A helical minibinder for a Zymoseptoria tautomerase-like protein

The starting design was a 70-residue helical minibinder set against the Tautomerase cis-CaaD-like domain-containing protein from Zymoseptoria. All structures and outcomes here were predicted by computation, and none was measured in a laboratory.

Target sequence: MPIWKISHSSTVFTDPSEKASLAREITDWYVNTAKLPDYYVNVTFYKLPVEDFYTAGTSNADKVLIEIIHIARHQDPNNKARSKGMMDTFDGILRPYTLDRGLKLEYNIIDAPAWLWRINGIDPPESFGEGEEEKAEISRKRLAELELGVGGK

Starting binder sequence: MTQDDVSAMFWALYKSGRLSDPKAVAELASAVIEVRTENYDSLSAFDKDFFKKLEENPEDAATLLSRFFV

Predicted structure:
């Protein structure tokens, strides 16, 4: 499960369609490349007044700061090429919205334990874990029911 | 060949759009299996299950490799 917390100055991303486009591109990457269900992907934007957002003790008018939480899979400090390849693709996704526009960009990835994770009260599967496909189907059905207002299944 | 080497091979295929090329994917899968087989006793249950699925389902190799390396 990726959770992207995108903090930005109030003067950045003023067109809501840009946020929707970035959120779509992030989601599509996880679906098409990581082969994760789309409902795992959460993208949130935190608009900050310039007086509430600082780097090196100076307020930011032109920065995007992202915290990325990965839960379904874990990185290996002894396999840095794997992690680098993933971050290079994130750089490619983010650059048109940030660095190419003269904005500052910083992000980090937090690797969180999969056993401390719930979606709509369901225990999601760990990748390649026992019962992965069955748990994933239960989760899809539950989400579909909530979106239709059925509730409870 | 190391874990870093096969990871770099995966991302090279990704960047070049060759994850859709069955020959390139088969070569990567063989390299991955060879690296992991050399260290089988130290593999996690997750890694062992991945290798079993990869060997039993060669037609799904591109998907399995993507889920493993990403």
């Amino acid at each position: 499960m990726p959770i992207w917390k995108i903090s930005h100055s109030s003067t950045v991303f003023t067109d809501p369609s840009e946020k929707a486009s970035l959120a779509r591109e992030i989601t599509d990457w996880y679906v098409n490349t990581a082969k994760l269900p789309d409902y795992y992907v959460n993208v949130t934007f935190y608009k900050l007044p310039v007086e509430d957002f600082y780097t090196a003790g100076t307020s930011n008018a032109d920065k995007v700061l992202i915290e990325i939480i990965h839960i379904a899979r874990h990185q290996d400090p002894n396999n840095k090429a794997r992690s680098k390849g993933m971050m290079d693709t994130f750089d490619g996704i983010l650059r048109p919205y940030t660095l190419d526009r003269g904005l500052k960009l910083e992000y980090n990835i937090i690797d969180a334990p999969a056993w401390l994770w719930r979606i709509n009260g369901i225990d999601p599967p760990e990748s390649f874990g026992e019962g992965e496909e069955e748990k994933a189907e239960i989760s899809r059905k539950r989400l579909a029911e909530l979106e239709l207002g059925v509730g409870g299944k | 060949m190391t874990q870093d080497d096969v990871s770099a091979m995966f991302w090279a295929l990704y960047k070049s759009g060759r994850l859709s090329d069955p020959k390139a994917v088969a070569e990567l899968a063989s390299a991955v299996i060879e690296v992991r087989t050399e260290n089988y006793d130290s593999l996690s249950a997750f890694d062992k299950d991945f290798f079993k699925k990869l060997e039993e389902n060669p037609e799904d190799a591109a998907t399995l490799l993507s889920r493993f390396f990403v």

On binder helix 1, D4, S7, W11, Y14 and K15 followed the target stretch from N79 to T89, with Y14 also reaching target W29 and T33. Helix 3 rested F46 and F50 on target F128, an aromatic loop residue. Helix 4 brought S66 and R67 to target K35, and the binder's terminal V70 lay against target W29, T33 and A34. Each variant carried one binder edit and was compared with the template, meaning the best design up to that point.

The edit F to A at position 50 ranked lower than the starting design. F50, in helix 3, had leaned on target F128, and with alanine the binder could not be placed reliably. A methyl group probably covered too little of the target's ring.

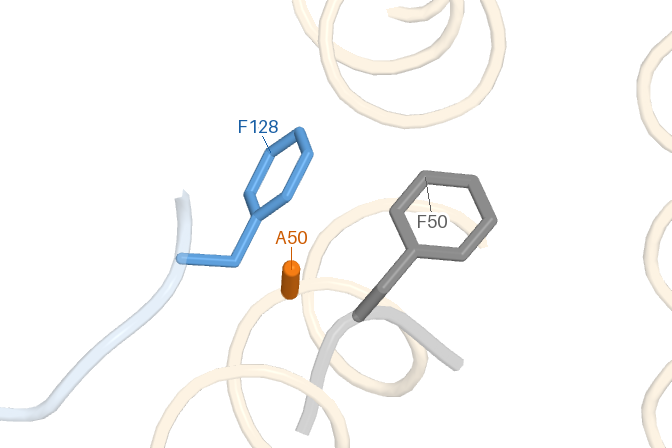
F to A at position 50 beside target F128, with the old side chain gray, the new one orange and target residues blue, as in all close-ups. Here and below, any dashes link polar atoms that lie close in one sampled model; only those that persist from model to model count as bonds in the text.

Changing K to Y at position 53 also gave a lower rank. K53, further along helix 3, had only grazed target F128, and the variant's fit was uncertain. So faint a contact did not explain the drop.

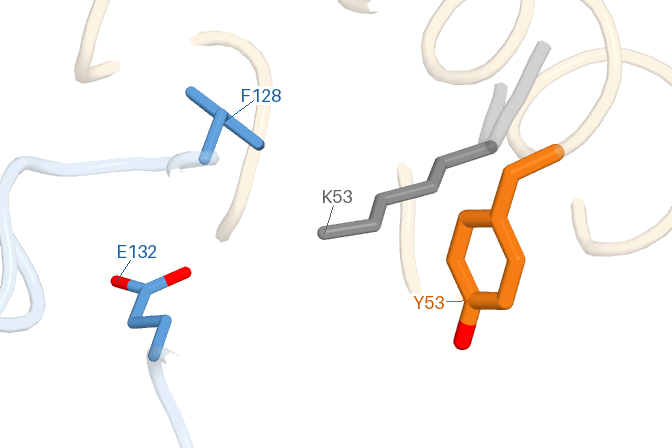
K to Y at position 53, laid onto the template's pose, with target F128 and E132.

With S to Y at position 7, the design ranked lower. The helix 1 serine had hydrogen-bonded to target N79 while nestling against A81 and R82. No dependable complex emerged with tyrosine, whose ring was probably too large for that space.

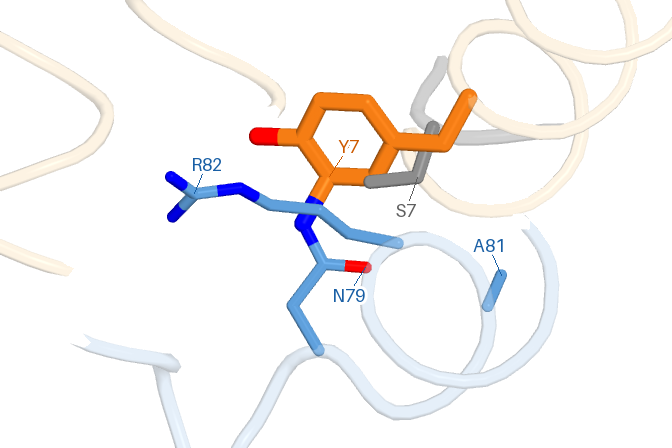
S to Y at position 7, with target N79, A81 and R82.

The variant with F to H at position 68 ranked about level with the template and was not kept. F68, in helix 4, had brushed target R82 and F128, whereas H68 made a backbone hydrogen bond to R82. Histidine is also a flat aromatic ring, which may have let it stand in.

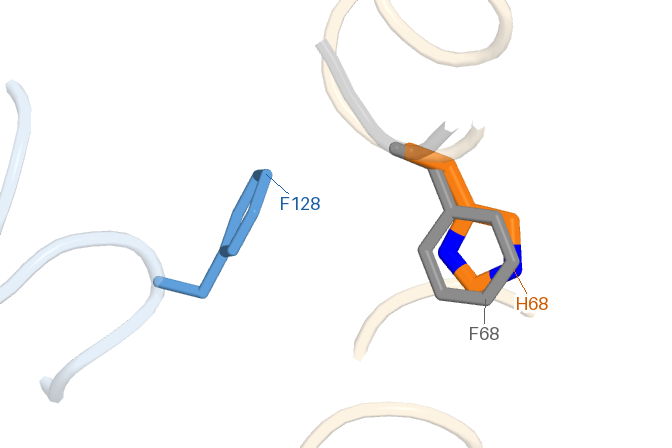
F to H at position 68, with target F128.

Next door, F to S at position 69 lowered the rank. F69 had hydrogen-bonded through its backbone to target R82, and the serine variant had no well-defined placement. Serine offers the same backbone, so the ring may have mattered for holding the end of helix 4 in position.

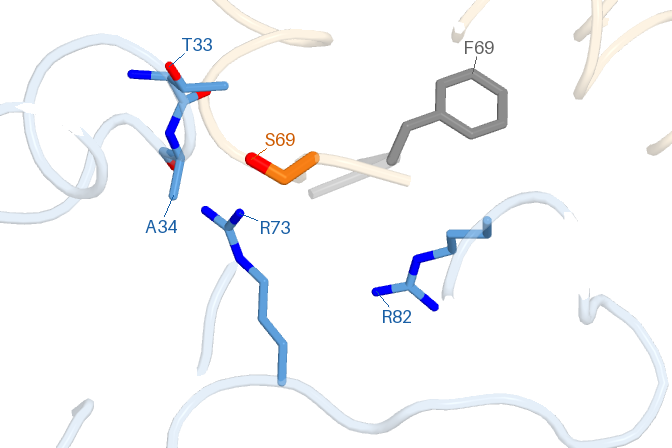
F to S at position 69, overlaid on the template's pose, with target T33, A34, R73 and R82.

The edit F to R at position 46 ranked higher, and this variant became the template. F46, in helix 3, had touched target F128 alone. R46 kept that contact and also lay against target E126, forming a salt bridge with it. Arginine probably suited this loop because its long stem can cover a ring while its positive tip pairs with an acid.

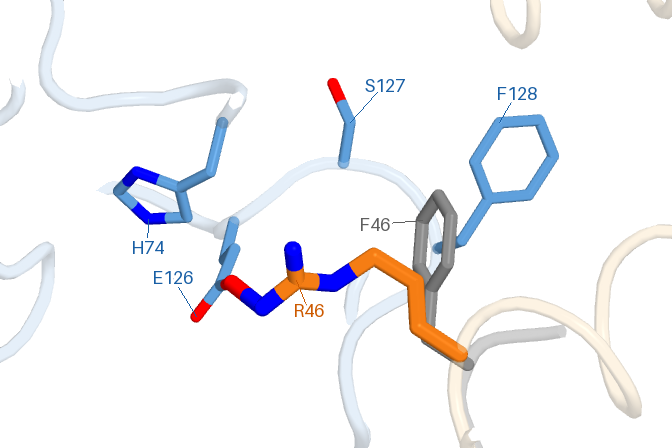
F to R at position 46, with target H74, E126, S127 and F128.

On the R46 template, V to I at position 70 left the rank about unchanged and was set aside. Both residues sat against target W29, T33 and A34 and made a backbone hydrogen bond to Q75. Elsewhere, binder R67 and F69 gained packing against target R73 and R82 respectively, but binder R46 lost its salt bridge and came near the like charge of target R82. These shifts may have cancelled out.

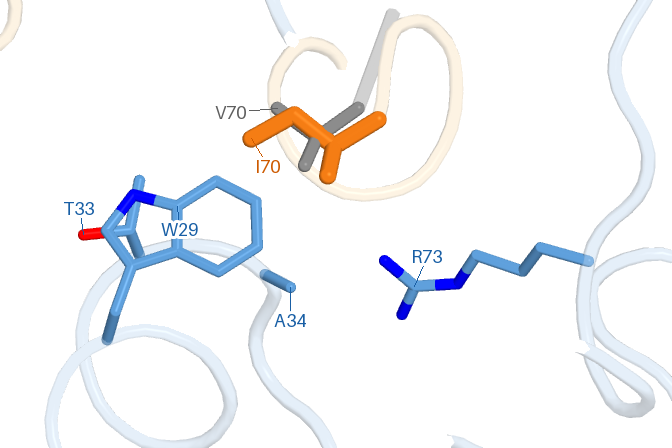
V to I at position 70, with target W29, T33, A34 and R73.

V to A at position 70 ranked higher and was carried forward with R46. Alanine still touched target W29, T33 and A34, but its backbone hydrogen bond went to target R73 in place of Q75, and binder F69 gained packing against target R82. The smaller side chain may have let the tail settle more comfortably, without the loss of the R46 salt bridge seen with isoleucine.

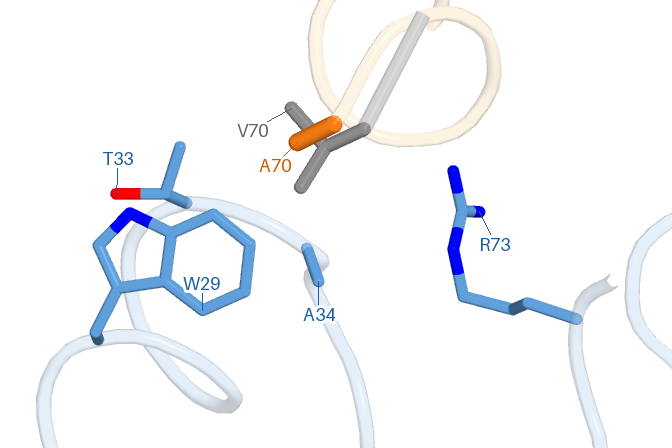
V to A at position 70, with target W29, T33, A34 and R73.

The variant with F to Q at position 68 ranked far lower. In this template F68 rested on target F128 and made a backbone hydrogen bond to R82, while glutamine left the docking unresolved. Since histidine had been tolerated, the missing ring seemed a likelier cause than polarity alone.

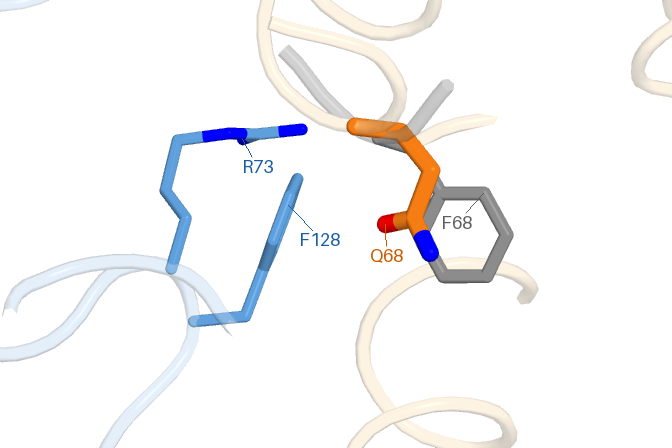
F to Q at position 68, laid onto the template's pose, with target R73 and F128.

In helix 1, W to H at position 11 ranked far lower too. W11 had hydrogen-bonded to the backbone of target R82 and covered G85 and M86, and no trustworthy arrangement was found with histidine. A glycine leaves a shallow hollow on a helix, which the smaller ring probably could not fill while also reaching the hydrogen bond.

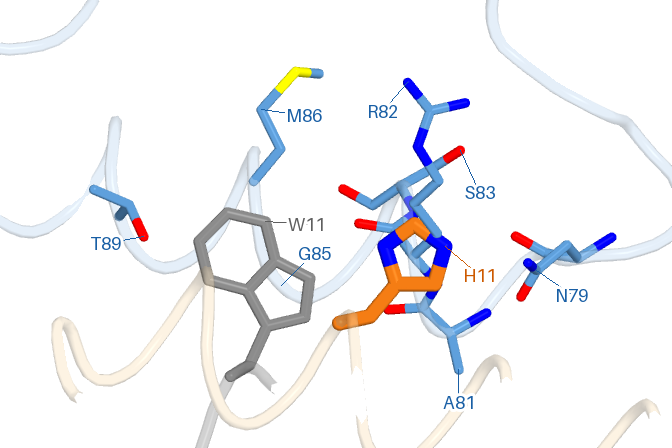
W to H at position 11, overlaid on the template's pose, with target N79, A81, R82, S83, G85, M86 and T89.

Editing F to W at position 50 sent the rank much lower. Where F50 had met target F128, tryptophan left the binder without a clear seat. As alanine had also ranked lower, this site appeared to need something close to phenylalanine's size and shape.

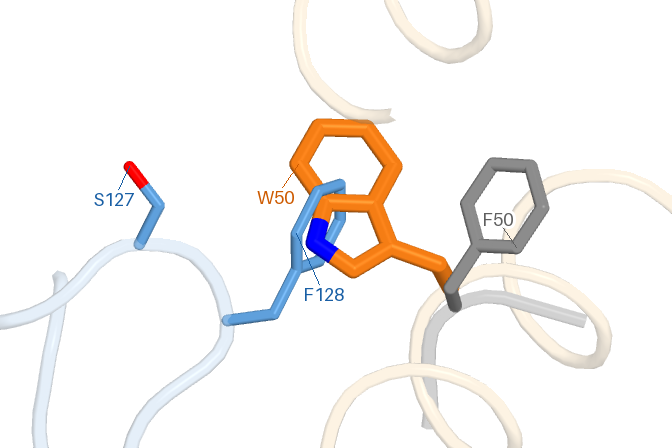
F to W at position 50, laid onto the template's pose, with target S127 and F128.

W to N at position 11 ranked far below the template. Tryptophan's hydrogen bond to target R82 and its cover over G85 and M86 gave way to an uncertain complex. Asparagine, like histidine, can donate a hydrogen bond, which suggested that a donor without the broad indole ring was not enough.

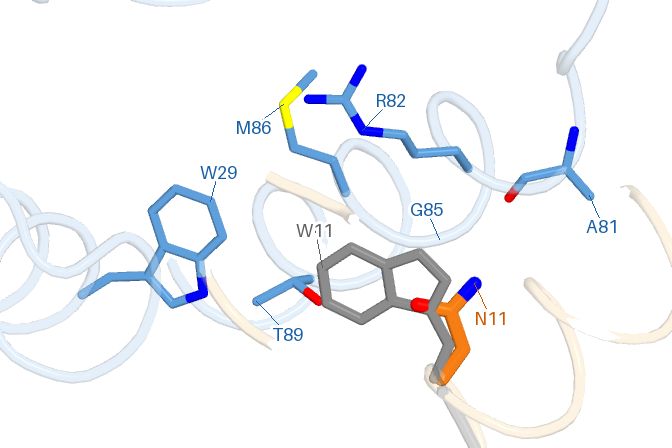
W to N at position 11, overlaid on the template's pose, with target W29, A81, R82, G85, M86 and T89.

A charge reversal, R to E at position 67, ranked far lower. From helix 4, R67 had touched target K35 and F128, made a backbone hydrogen bond to R73 and formed a salt bridge with E132. The glutamate variant could not be positioned with confidence, plausibly because it shortened the side chain and turned attraction to E132 into repulsion.

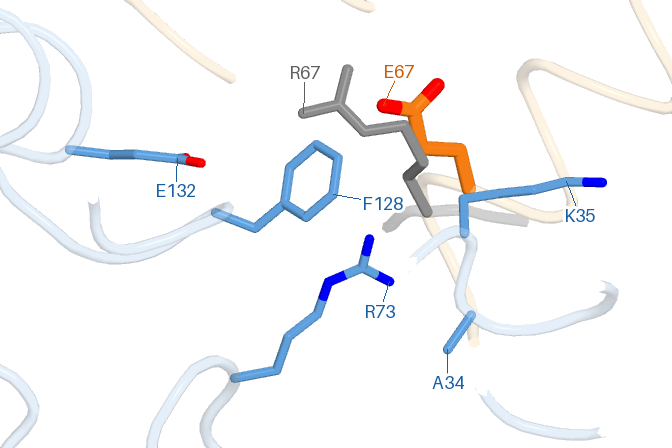
R to E at position 67, with target A34, K35, R73, F128 and E132.

F to S at position 69, repeated on the template with R46 and A70, ranked far lower. Here F69 had packed against target R82 as well as hydrogen-bonding to it, and serine again gave no settled placement. The added packing may explain why removing the ring cost more this time.

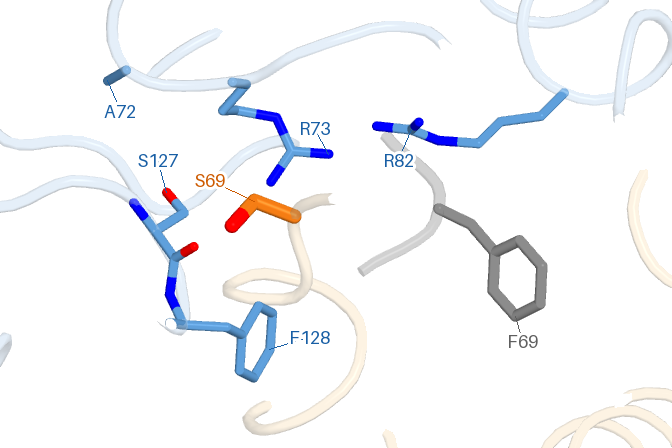
F to S at position 69, laid onto the template's pose, with target A72, R73, R82, S127 and F128.

In helix 2, R to F at position 36 ranked far higher and joined R46 and A70 in the template. Neither residue made a lasting contact with the target. Elsewhere, binder D49 came to rest on target F128, while hydrogen bonds were lost from binder D4 to the backbone of target A81 and from the backbones of binder F68 and F69 to target R82. These changes did not account for the gain. Phenylalanine may have improved the binder's own packing and so steadied the helices facing the target.

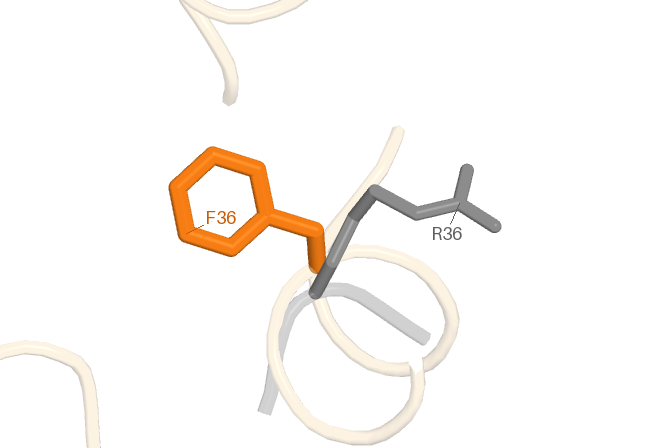
R to F at position 36, with no target residue near enough to be drawn.

D to H at position 49 made little difference to the rank, so D49 stayed. This helix 3 aspartate had touched target F128 while sitting near the like charge of E132. Histidine kept the packing, removed that charge pairing and hydrogen-bonded to the F128 backbone. The contacts did not show why these apparent gains brought no benefit.

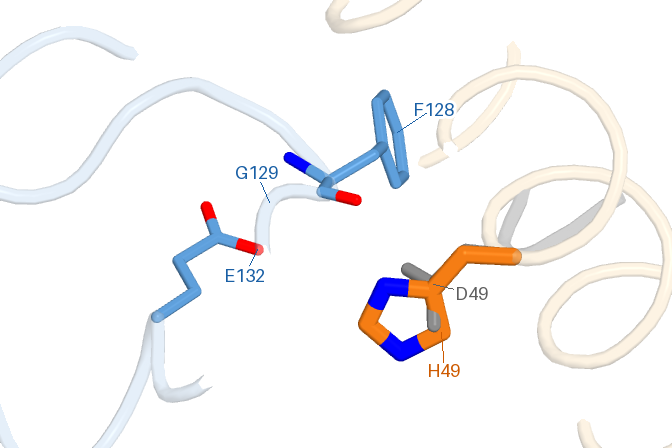
D to H at position 49, with target F128, G129 and E132.

With S to D at position 66, the rank was far lower. S66, in helix 4, had lain against target K35, and aspartate yielded no reliable complex despite offering an opposite charge. That contact left the result unexplained, though a carboxylate may have been costly to shield from water here.

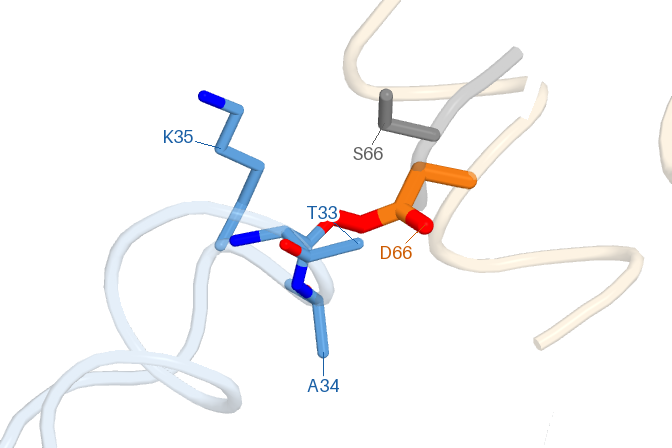
S to D at position 66, with target T33, A34 and K35.

S to Y at position 66 ranked roughly even with the template and was not adopted. Tyrosine kept the contact with target K35 and added T33, while binder T63 lost touch with K35. The site seemed to have room, pointing to charge more than size as the trouble with aspartate.

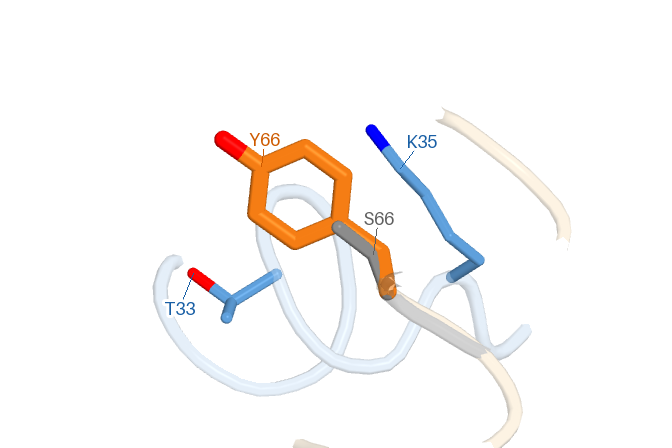
S to Y at position 66, with target T33 and K35.

The edit F to R at position 68 ranked far lower. F68 had pressed on target F128, and with arginine the binder's position became doubtful. Losing the aromatic ring was a likely cause, as with glutamine, and a positive charge near target R82 may have added to it.

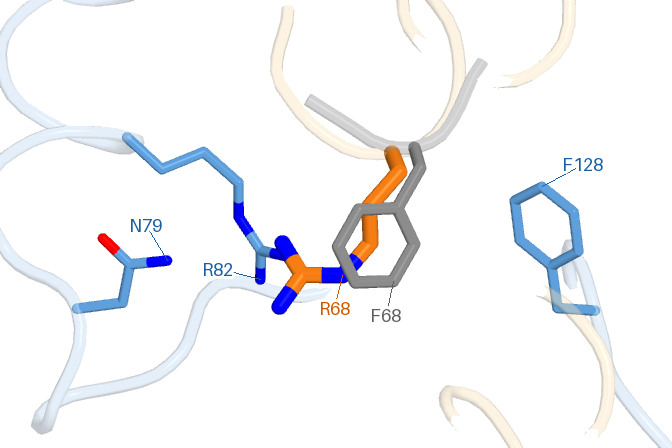
F to R at position 68, overlaid on the template's pose, with target N79, R82 and F128.

The best design overall combined R to F at position 36, F to R at position 46 and V to A at position 70. It ranked far higher than the start, and its interface was predicted with confidence.

Final binder sequence: MTQDDVSAMFWALYKSGRLSDPKAVAELASAVIEVFTENYDSLSARDKDFFKKLEENPEDAATLLSRFFA

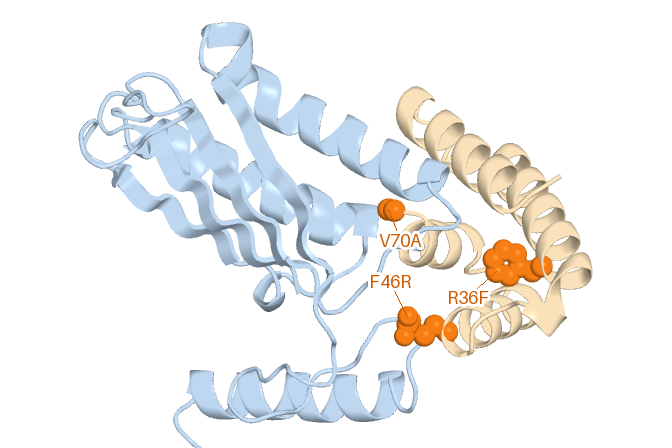
The whole final complex, with the target pale blue, the binder pale orange and the side chains that differ from the start as orange spheres.

The predictions favored a binder that surrounded target F128 with close packing and met the nearby acids with positive side chains. In the final model, binder F50 and F68 supplied the rings, while R46, K53 and R67 each touched F128 and paired with target E126, E133 and E132 respectively. Along helix 1, the predictions favored a small residue at position 7 and tryptophan at 11, spread over target G85 and M86. They also preferred phenylalanine at binder position 69 against target R82, alanine at 70 against target W29 and T33, and phenylalanine at 36, away from the interface.

The binder edits to avoid, by the same predictions, were shrinking W11 or F69, making F50 smaller or larger, putting tyrosine at 7 or 53, removing the aromatic ring at 68, and placing an acid at 66 or 67. Histidine at 49 or 68, tyrosine at 66 and isoleucine at 70 were tolerated, but their extra contacts did not improve predicted binding.